The starting design was a 76-residue helical minibinder that lay with its first and third helices against a bacterial phosphatidylserine decarboxylase, of which the sequence shown may be a single domain. All structures and binding outcomes described here came from computation rather than experiment.

Target sequence: MHDDLNKQFREAYQKASNTKQKLPQDIMLKLYAYYKQAVQGDHFPFTPDFNIRNAFKFNAWAQLKGIPSDEAKQEYINLVNSIIK

Starting design: SSYAEIAKILIKILKLALKYANPKVAKEVKDLMKEVKDLLKEVEASDDDSPETIKKVRKIIRKIWRIALKIFRNMQ

Folding the sequences together gives this model.
């Protein structure tokens, strides 16, 4: 049932991974957060050793708590396609 | 509660952010850190995650997002 969505999500991930575009930091955080929410679901409350980048990545992911996987996939796809050629 | 644990993580994030903040951003970080600490006391006292608590946590997360952008801009 979700084959088309999953295909688009994989394609968007490949597109984002291969891009030579320099992406703004807010876009990079959003892409990370939607991807984590899509693949792993809600963040879980634990405190790994943080560096500043991982701390902000966690915060961005935490913002998406409760968003279903399919919705997160669609938001990832939309964001990639809106900003990356 | 899961929101109490989230608040503890947010405090750790803010302590880390303070190390990278210029004086203006540092004031924002310190003010927000006090807000999160007060929220943590509130959540631990109630043992329940009320809708009001959830709204406060989400607002804090959004403020940390804006702080992150300011810090990244200063690191460039």
């Amino acid at each position: 049932m979700h084959d088309d969505l999953n295909k688009q999500f994989r394609e968007a991930y490949q597109k984002a991974s291969n891009t030579k575009q320099k992406l703004p930091q807010d876009i990079m955080l959003k892409l990370y957060a939607y991807y984590k929410q899509a693949v792993q679901g809600d963040h879980f409350p634990f405190t790994p050793d943080f560096n500043i980048r991982n701390a902000f990545k966690f915060n961005a992911w935490a913002q998406l708590k409760g968003i279903p996987s399919d919705e997160a996939k669609q938001e990832y796809i939309n964001l990639v396609n809106s900003i990356i050629k | 509660s899961s929101y109490a644990e989230i608040a503890k993580i947010l405090i750790k994030i803010l302590k880390l952010a303070l190390k990278y903040a210029n004086p203006k951003v540092a004031k924002e970080v310190k003010d927000l850190m006090k807000e999160v600490k007060d929220l943590l006391k509130e959540v631990e006292a109630s043992d329940d995650d009320s809708p009001e608590t959830i709204k406060k946590v989400r607002k804090i997360i959004r403020k940390i997002w804006r702080i992150a952008l300011k810090i990244f801009r200063n690191m460039q």

Target Phe56 sat at the centre of the interface, surrounded by binder Ile13 and Ala17 from helix 1 and Ile64, Ala68, Ile71 and Phe72 from helix 3. Helix 1 also ran along the target loop containing Phe46 and Phe50, with binder Tyr3 reaching target Lys65 at one end and binder Leu16 and Tyr20 meeting target Ile52 at the other. On helix 3, binder Trp65 lay against target Asp26, Leu29, Lys30 and Ala60, and the backbone of binder Ile61 formed a hydrogen bond with target Asn59.

## Design 1: Leu69Gln

Leu69, on binder helix 3, rested against target Asp26. When Leu69Gln was introduced into the starting design, predicted binding declined sharply. The binder could no longer be placed with confidence, so its new contacts were unknown. A polar amide may have been a poor substitute for leucine's nonpolar surface, even beside an acidic residue.

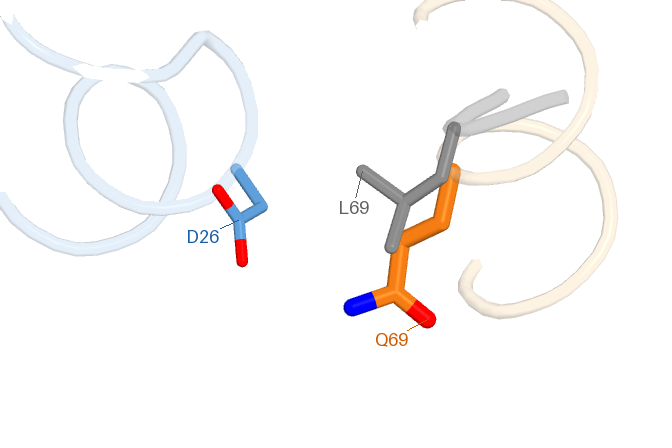
Leu69Gln beside target Asp26, with the old side chain in gray, the new one in orange and the target residue in blue. Here and below, any dashes link polar atoms that lie close in one sampled model; a bond that most other predictions lack is treated as absent in the text.

## Design 2: Leu69Thr

Leu69Thr put a shorter, branched, hydroxyl-bearing side chain at the same contact with target Asp26. With the binder carrying it, computed affinity fell. Again no reliable pose emerged. Threonine has less nonpolar reach than leucine and suits helices less well, and either property could have contributed.

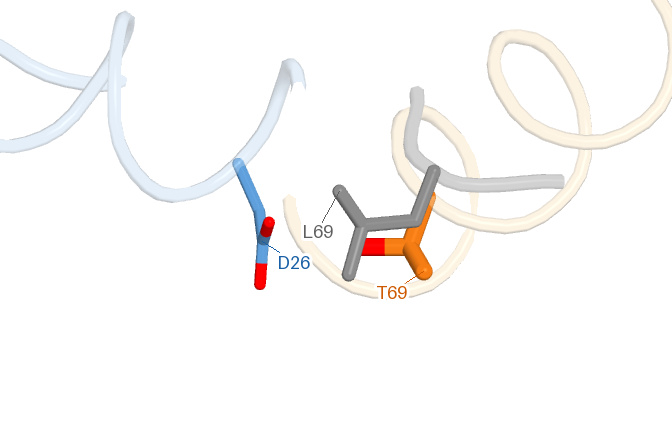
Leu69Thr beside target Asp26.

## Design 3: Tyr3Trp

Tyr3, near the start of binder helix 1, lay against target Lys65. Once the binder took on Tyr3Trp, its modelled engagement was greatly enhanced, and this became the best design so far. Trp3 still met Lys65, and its larger ring probably covered more of the lysine's hydrocarbon stem.

Shifts elsewhere may also have helped. Binder Ile6 left target His43 for Phe44 and Lys65, and binder Phe72 reached target Arg53, although binder Ile9 lost target Pro45.

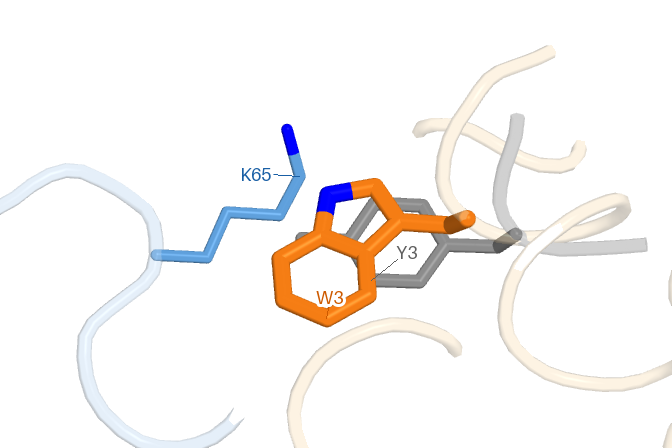
Tyr3Trp beside target Lys65.

## Design 4: Ile9Trp

Ile9, on binder helix 1, touched target Phe50 and Phe58. When Ile9Trp was added to the best design so far, which now carried Trp3, predicted binding dropped steeply. No dependable arrangement of the complex was found. The indole was probably too bulky for the space beside these aromatic rings.

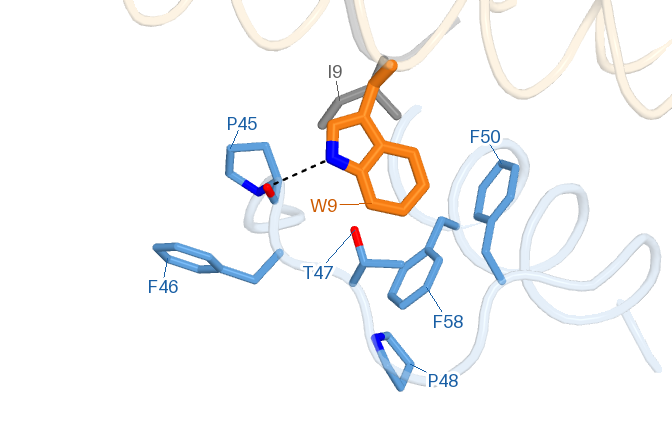
Ile9Trp with target Pro45, Phe46, Thr47, Pro48, Phe50 and Phe58.

## Design 5: Ile64Leu

Ile64, on binder helix 3, contacted target Phe56 and Asn59. With Ile64Leu, expected affinity fell substantially, and the binder's position became uncertain. Because the two residues match in size and are similarly hydrophobic, the result suggested that the position of the branch mattered for packing.

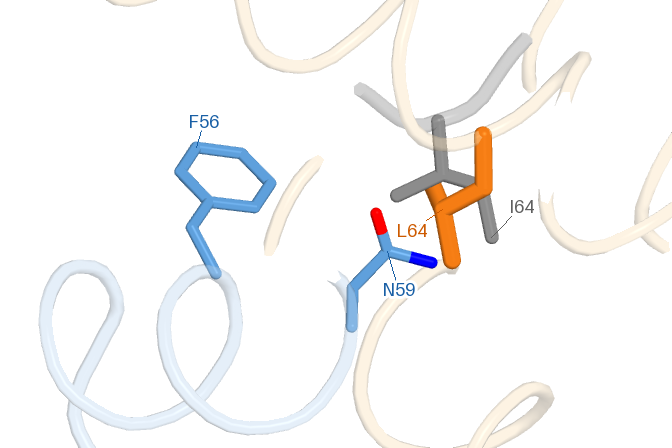
Ile64Leu with target Phe56 and Asn59.

## Design 6: Leu69Ala

Leu69Ala trimmed the binder side chain facing target Asp26 to a methyl group. Modelled engagement was impaired. Ala69 made no consistent target contact, binder Phe72 lost target Arg53, and binder Met75 lost target Ile52. Together with the glutamine and threonine results, this suggested that the position needed both reach and nonpolar character.

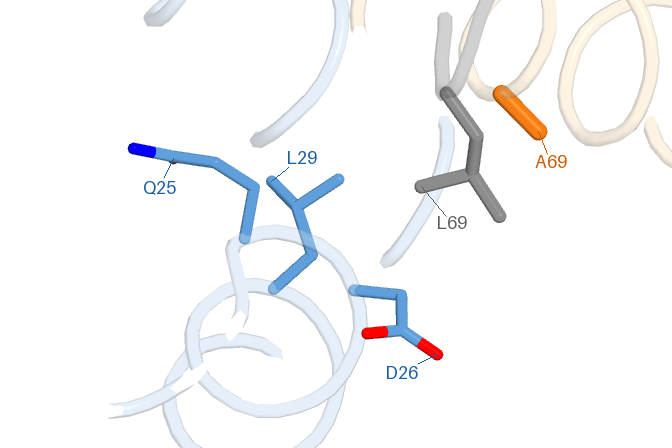
Leu69Ala with target Gln25, Asp26 and Leu29.

## Design 7: Ala68Phe

Ala68, on binder helix 3, sat against target Phe56. When Ala68Phe was introduced, predicted binding declined markedly. The complex could not be modelled with confidence. The added ring most likely competed for the space that Phe56 occupied.

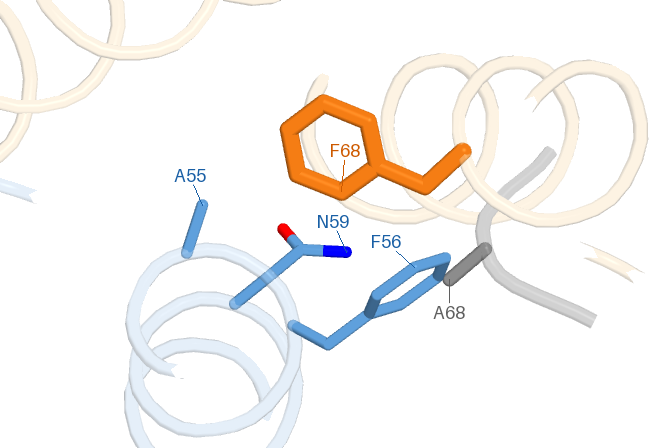
Ala68Phe with target Ala55, Phe56 and Asn59.

## Design 8: Phe72Leu

Phe72, late in binder helix 3, touched target Gln25, Leu29, Arg53 and Phe56. With the binder carrying Phe72Leu, computed affinity rose, and Tyr3Trp/Phe72Leu became the best design so far.

Leu72 kept target Gln25, Arg53 and Phe56 but gave up Leu29, while binder Ile64 lost target Phe56. These losses did not explain the gain, though a smaller nonpolar side chain may have fitted with less strain.

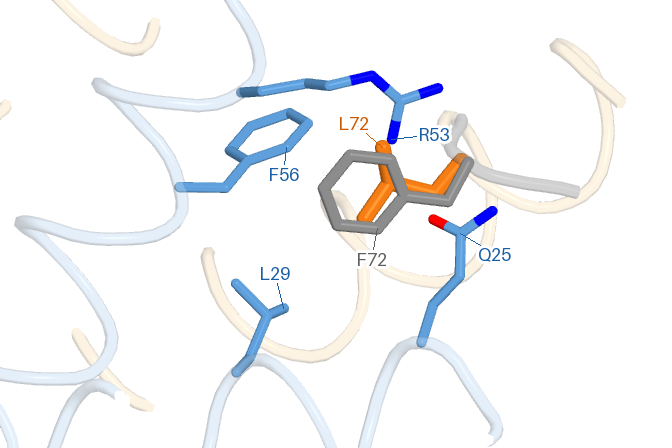
Phe72Leu with target Gln25, Leu29, Arg53 and Phe56.

## Design 9: Lys19Asn

Lys19, on binder helix 1, had no persistent contact with the target. When the Tyr3Trp/Phe72Leu binder took on Lys19Asn, its predicted engagement was preserved. Asn19 also stayed clear of the target, which probably explained why removing the charge mattered little. The replacement was not kept.

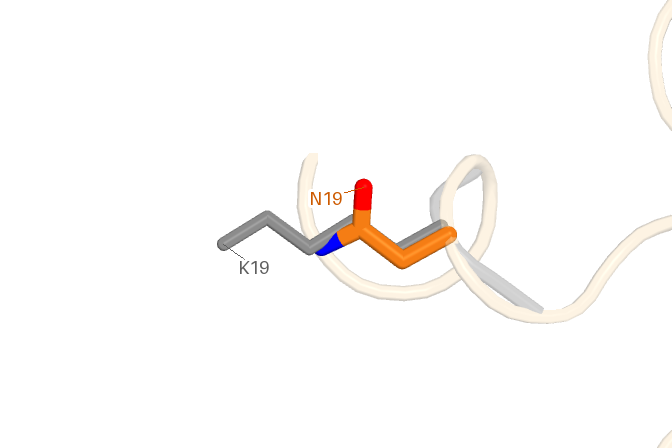
Lys19Asn, with no target residue near enough to be drawn.

## Design 10: Leu32Val

Leu32 lay on binder helix 2, outside the interface. When Leu32Val was introduced, modelled binding held steady. Val32 did not engage the target either, although binder Ile13 picked up target Phe58. The fold apparently tolerated the smaller hydrophobic residue, but it was not carried forward.

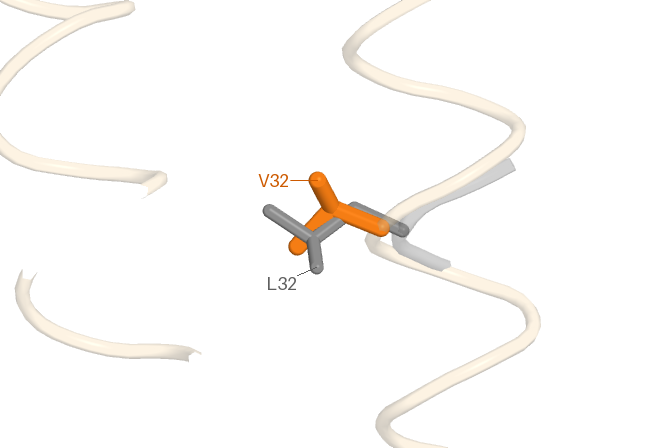
Leu32Val, with no target residue close enough to show.

## Design 11: Arg58Glu

In the best design so far, Arg58 of binder helix 3 hydrogen-bonded to the backbone of target Lys65. With Arg58Glu, expected affinity fell sharply. Glu58 made no stable target contact, and binder Ser2 also lost its hydrogen bond to Lys65. The charge reversal may have unsettled this end of the interface, since a carboxylate is a poor neighbour for backbone carbonyl oxygens.

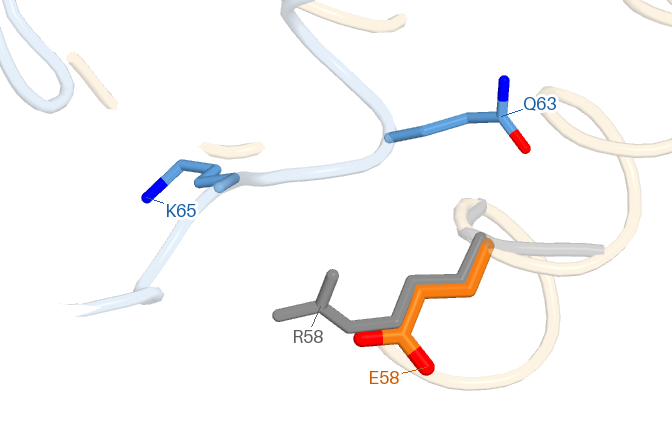
Arg58Glu with target Gln63 and Lys65.

## Design 12: Ala68Leu

Ala68Leu replaced the binder methyl group touching target Phe56 with a longer aliphatic side chain. Predicted engagement was severely impaired. Leu68 reached target Ala55 and Phe56, and binder Trp65 gained target Phe56 and Asn59. However, binder Ile13 traded Phe56 for target Phe58, binder Ala17 lost Phe56, and binder Ile64 lost Asn59. The added bulk appeared to separate the central target ring from helix 1.

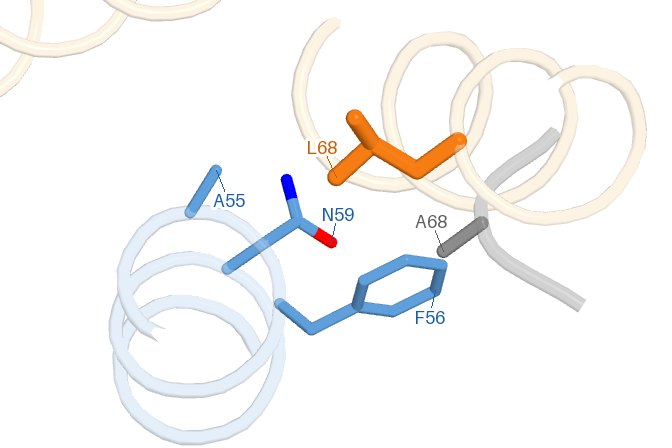
Ala68Leu with target Ala55, Phe56 and Asn59.

## Design 13: Arg62Leu

Arg62, on binder helix 3, only grazed target Gln63. When Arg62Leu was introduced, computed binding was essentially unchanged. Leu62 made an equally marginal contact, suggesting that neither charge nor hydrophobicity counted for much at this edge. Arginine was retained.

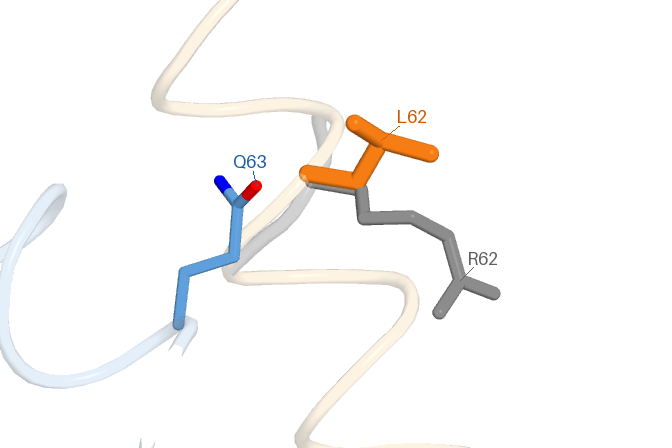
Arg62Leu beside target Gln63.

## Design 14: Ile9Ala

Ile9Ala shortened the binder side chain that met target Phe50 and Phe58. With this replacement, predicted affinity held steady. Ala9 touched only Phe58. Given the earlier tryptophan result, the site seemed to tolerate lost volume far better than added bulk. Isoleucine stayed in place.

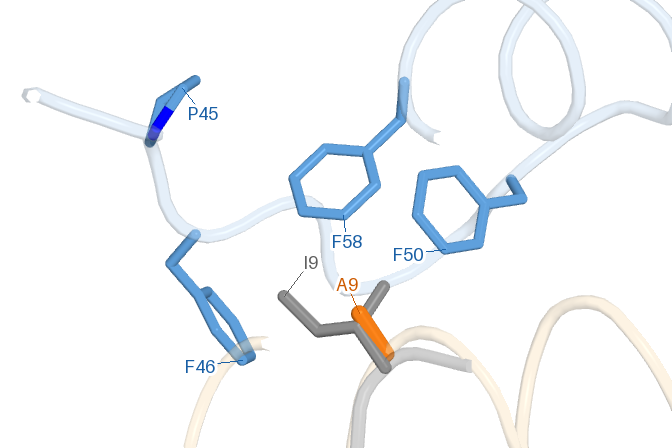
Ile9Ala with target Pro45, Phe46, Phe50 and Phe58.

## Design 15: Ala68Val

Ala68Val added two methyl groups to the binder residue facing target Phe56. Modelled engagement was greatly impaired. Val68 still touched Phe56, but binder Ile13 and Ala17 again lost it, with Ile13 gaining target Phe58. Binder Trp65 left target Lys30, met target Gln63 and formed a backbone hydrogen bond to target Asn59. Even this modest enlargement apparently kept Phe56 from settling between the helices.

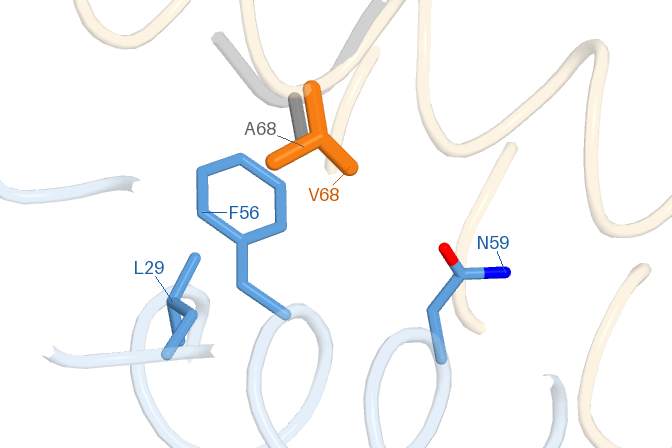
Ala68Val with target Leu29, Phe56 and Asn59.

## Design 16: Arg58Lys

Arg58Lys kept a positive charge at the binder position that hydrogen-bonded to the backbone of target Lys65. When it was introduced, predicted binding stayed about level, and it was not adopted. Lys58 had no lasting target contact, so the hydrogen bond itself appeared dispensable. The glutamate penalty therefore more likely arose from charge.

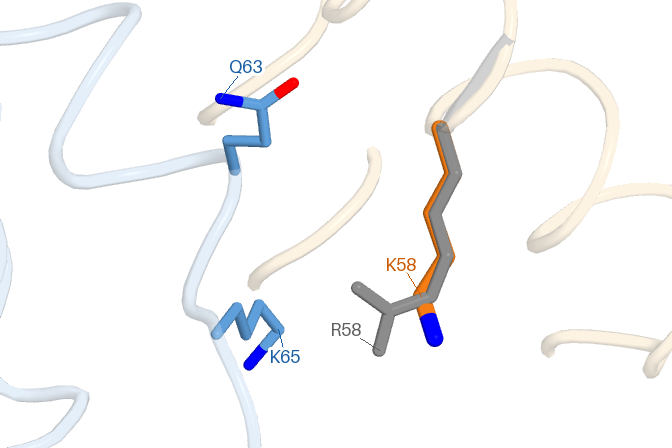
Arg58Lys with target Gln63 and Lys65.

## Design 17: Leu72Thr

Binder Leu72 lay against target Gln25, Arg53 and Phe56. With the binder carrying Leu72Thr, computed affinity fell. Thr72 reached only Phe56, and was probably too short and polar to cover the patch that leucine spanned.

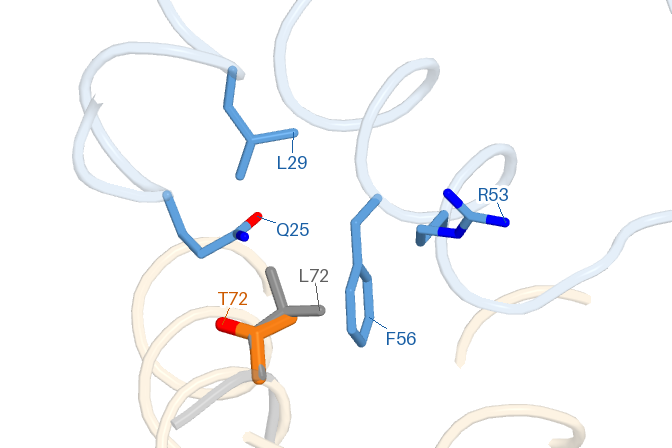
Leu72Thr with target Gln25, Leu29, Arg53 and Phe56.

## Design 18: Ile61Arg

Ile61, on binder helix 3, touched target Ala62 and Gln63 and made a backbone hydrogen bond to target Asn59. Once the binder took on Ile61Arg, its expected engagement was strongly impaired.

Arg61 kept those interactions and also leaned on Asn59, while binder Leu72 gained target Leu29. On helix 1, however, binder Ser2 and Trp3 lost target Lys65, and binder Ile6 lost target Phe44. The long, charged side chain may have pushed the start of that helix away from the target.

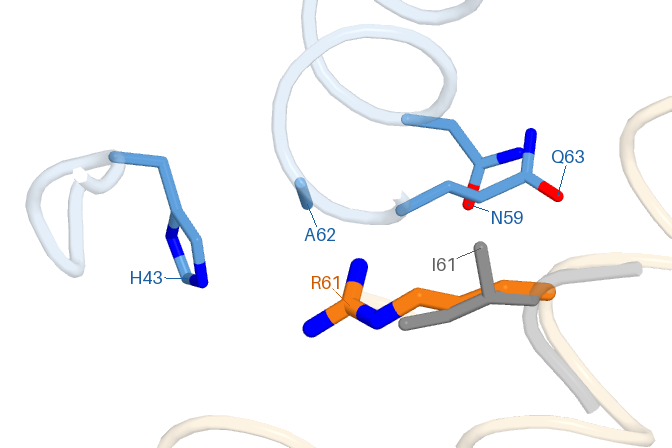
Ile61Arg with target His43, Asn59, Ala62 and Gln63.

## Design 19: Leu72Lys

Leu72Lys placed a flexible, charged side chain where the binder had touched target Gln25, Arg53 and Phe56. When it was introduced, predicted binding declined steeply. Lys72 retained only Gln25, and a new hydrogen bond from binder Arg58 to the backbone of target Gln63 did not compensate. Lost packing against Phe56 and repulsion from Arg53 were plausible causes.

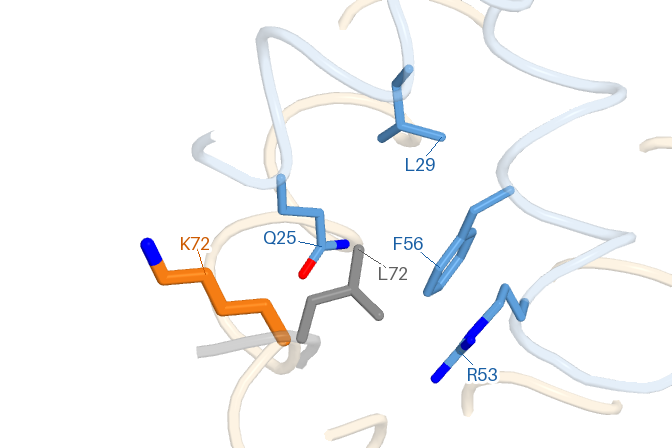
Leu72Lys with target Gln25, Leu29, Arg53 and Phe56.

## The best design and what the target favored

The best design overall was Tyr3Trp/Phe72Leu, which had a confidently modelled interface and far better predicted binding than the starting design.

Final sequence: SSWAEIAKILIKILKLALKYANPKVAKEVKDLMKEVKDLLKEVEASDDDSPETIKKVRKIIRKIWRIALKILRNMQ

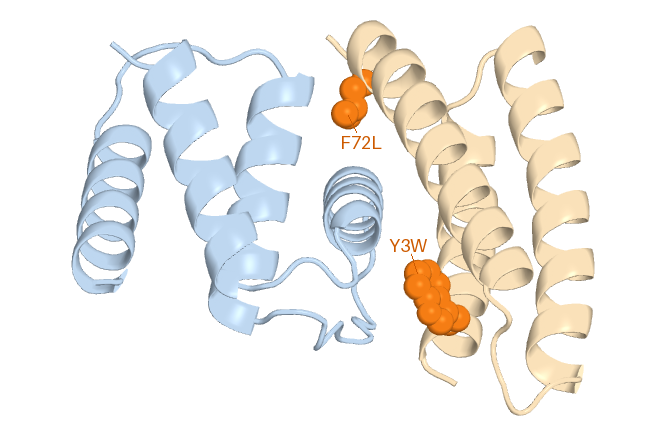
The final complex, with the target in pale blue, the binder in pale orange and the changed side chains, Trp3 and Leu72, as orange spheres.

The predictions favored a closely fitted nonpolar cradle for target Phe56, formed by binder Ile13, Ala17, Ala68, Ile71 and Leu72. Binder position 68 needed to stay small, and position 72 did best with a medium-sized aliphatic side chain. Around this centre, the preferred binder residues were tryptophan at position 3 against target Lys65, isoleucine at 61 and 64 near target Asn59, and leucine at 69 against target Asp26. Binder Ile13, Leu16, Ala17, Tyr20, Trp65 and Ile71 lined the interface but were never varied, so their roles rested on modelled contacts alone.

On the binder, the predictions argued against enlarging Ala68, placing tryptophan at 9, moving the branch at 64, and using short or polar residues at 69 or 72. They also disfavored arginine at 61 and a negative charge at 58, where either arginine or lysine served. The replacements tried at binder positions 19, 32 and 62, outside or at the rim of the interface, made little predicted difference.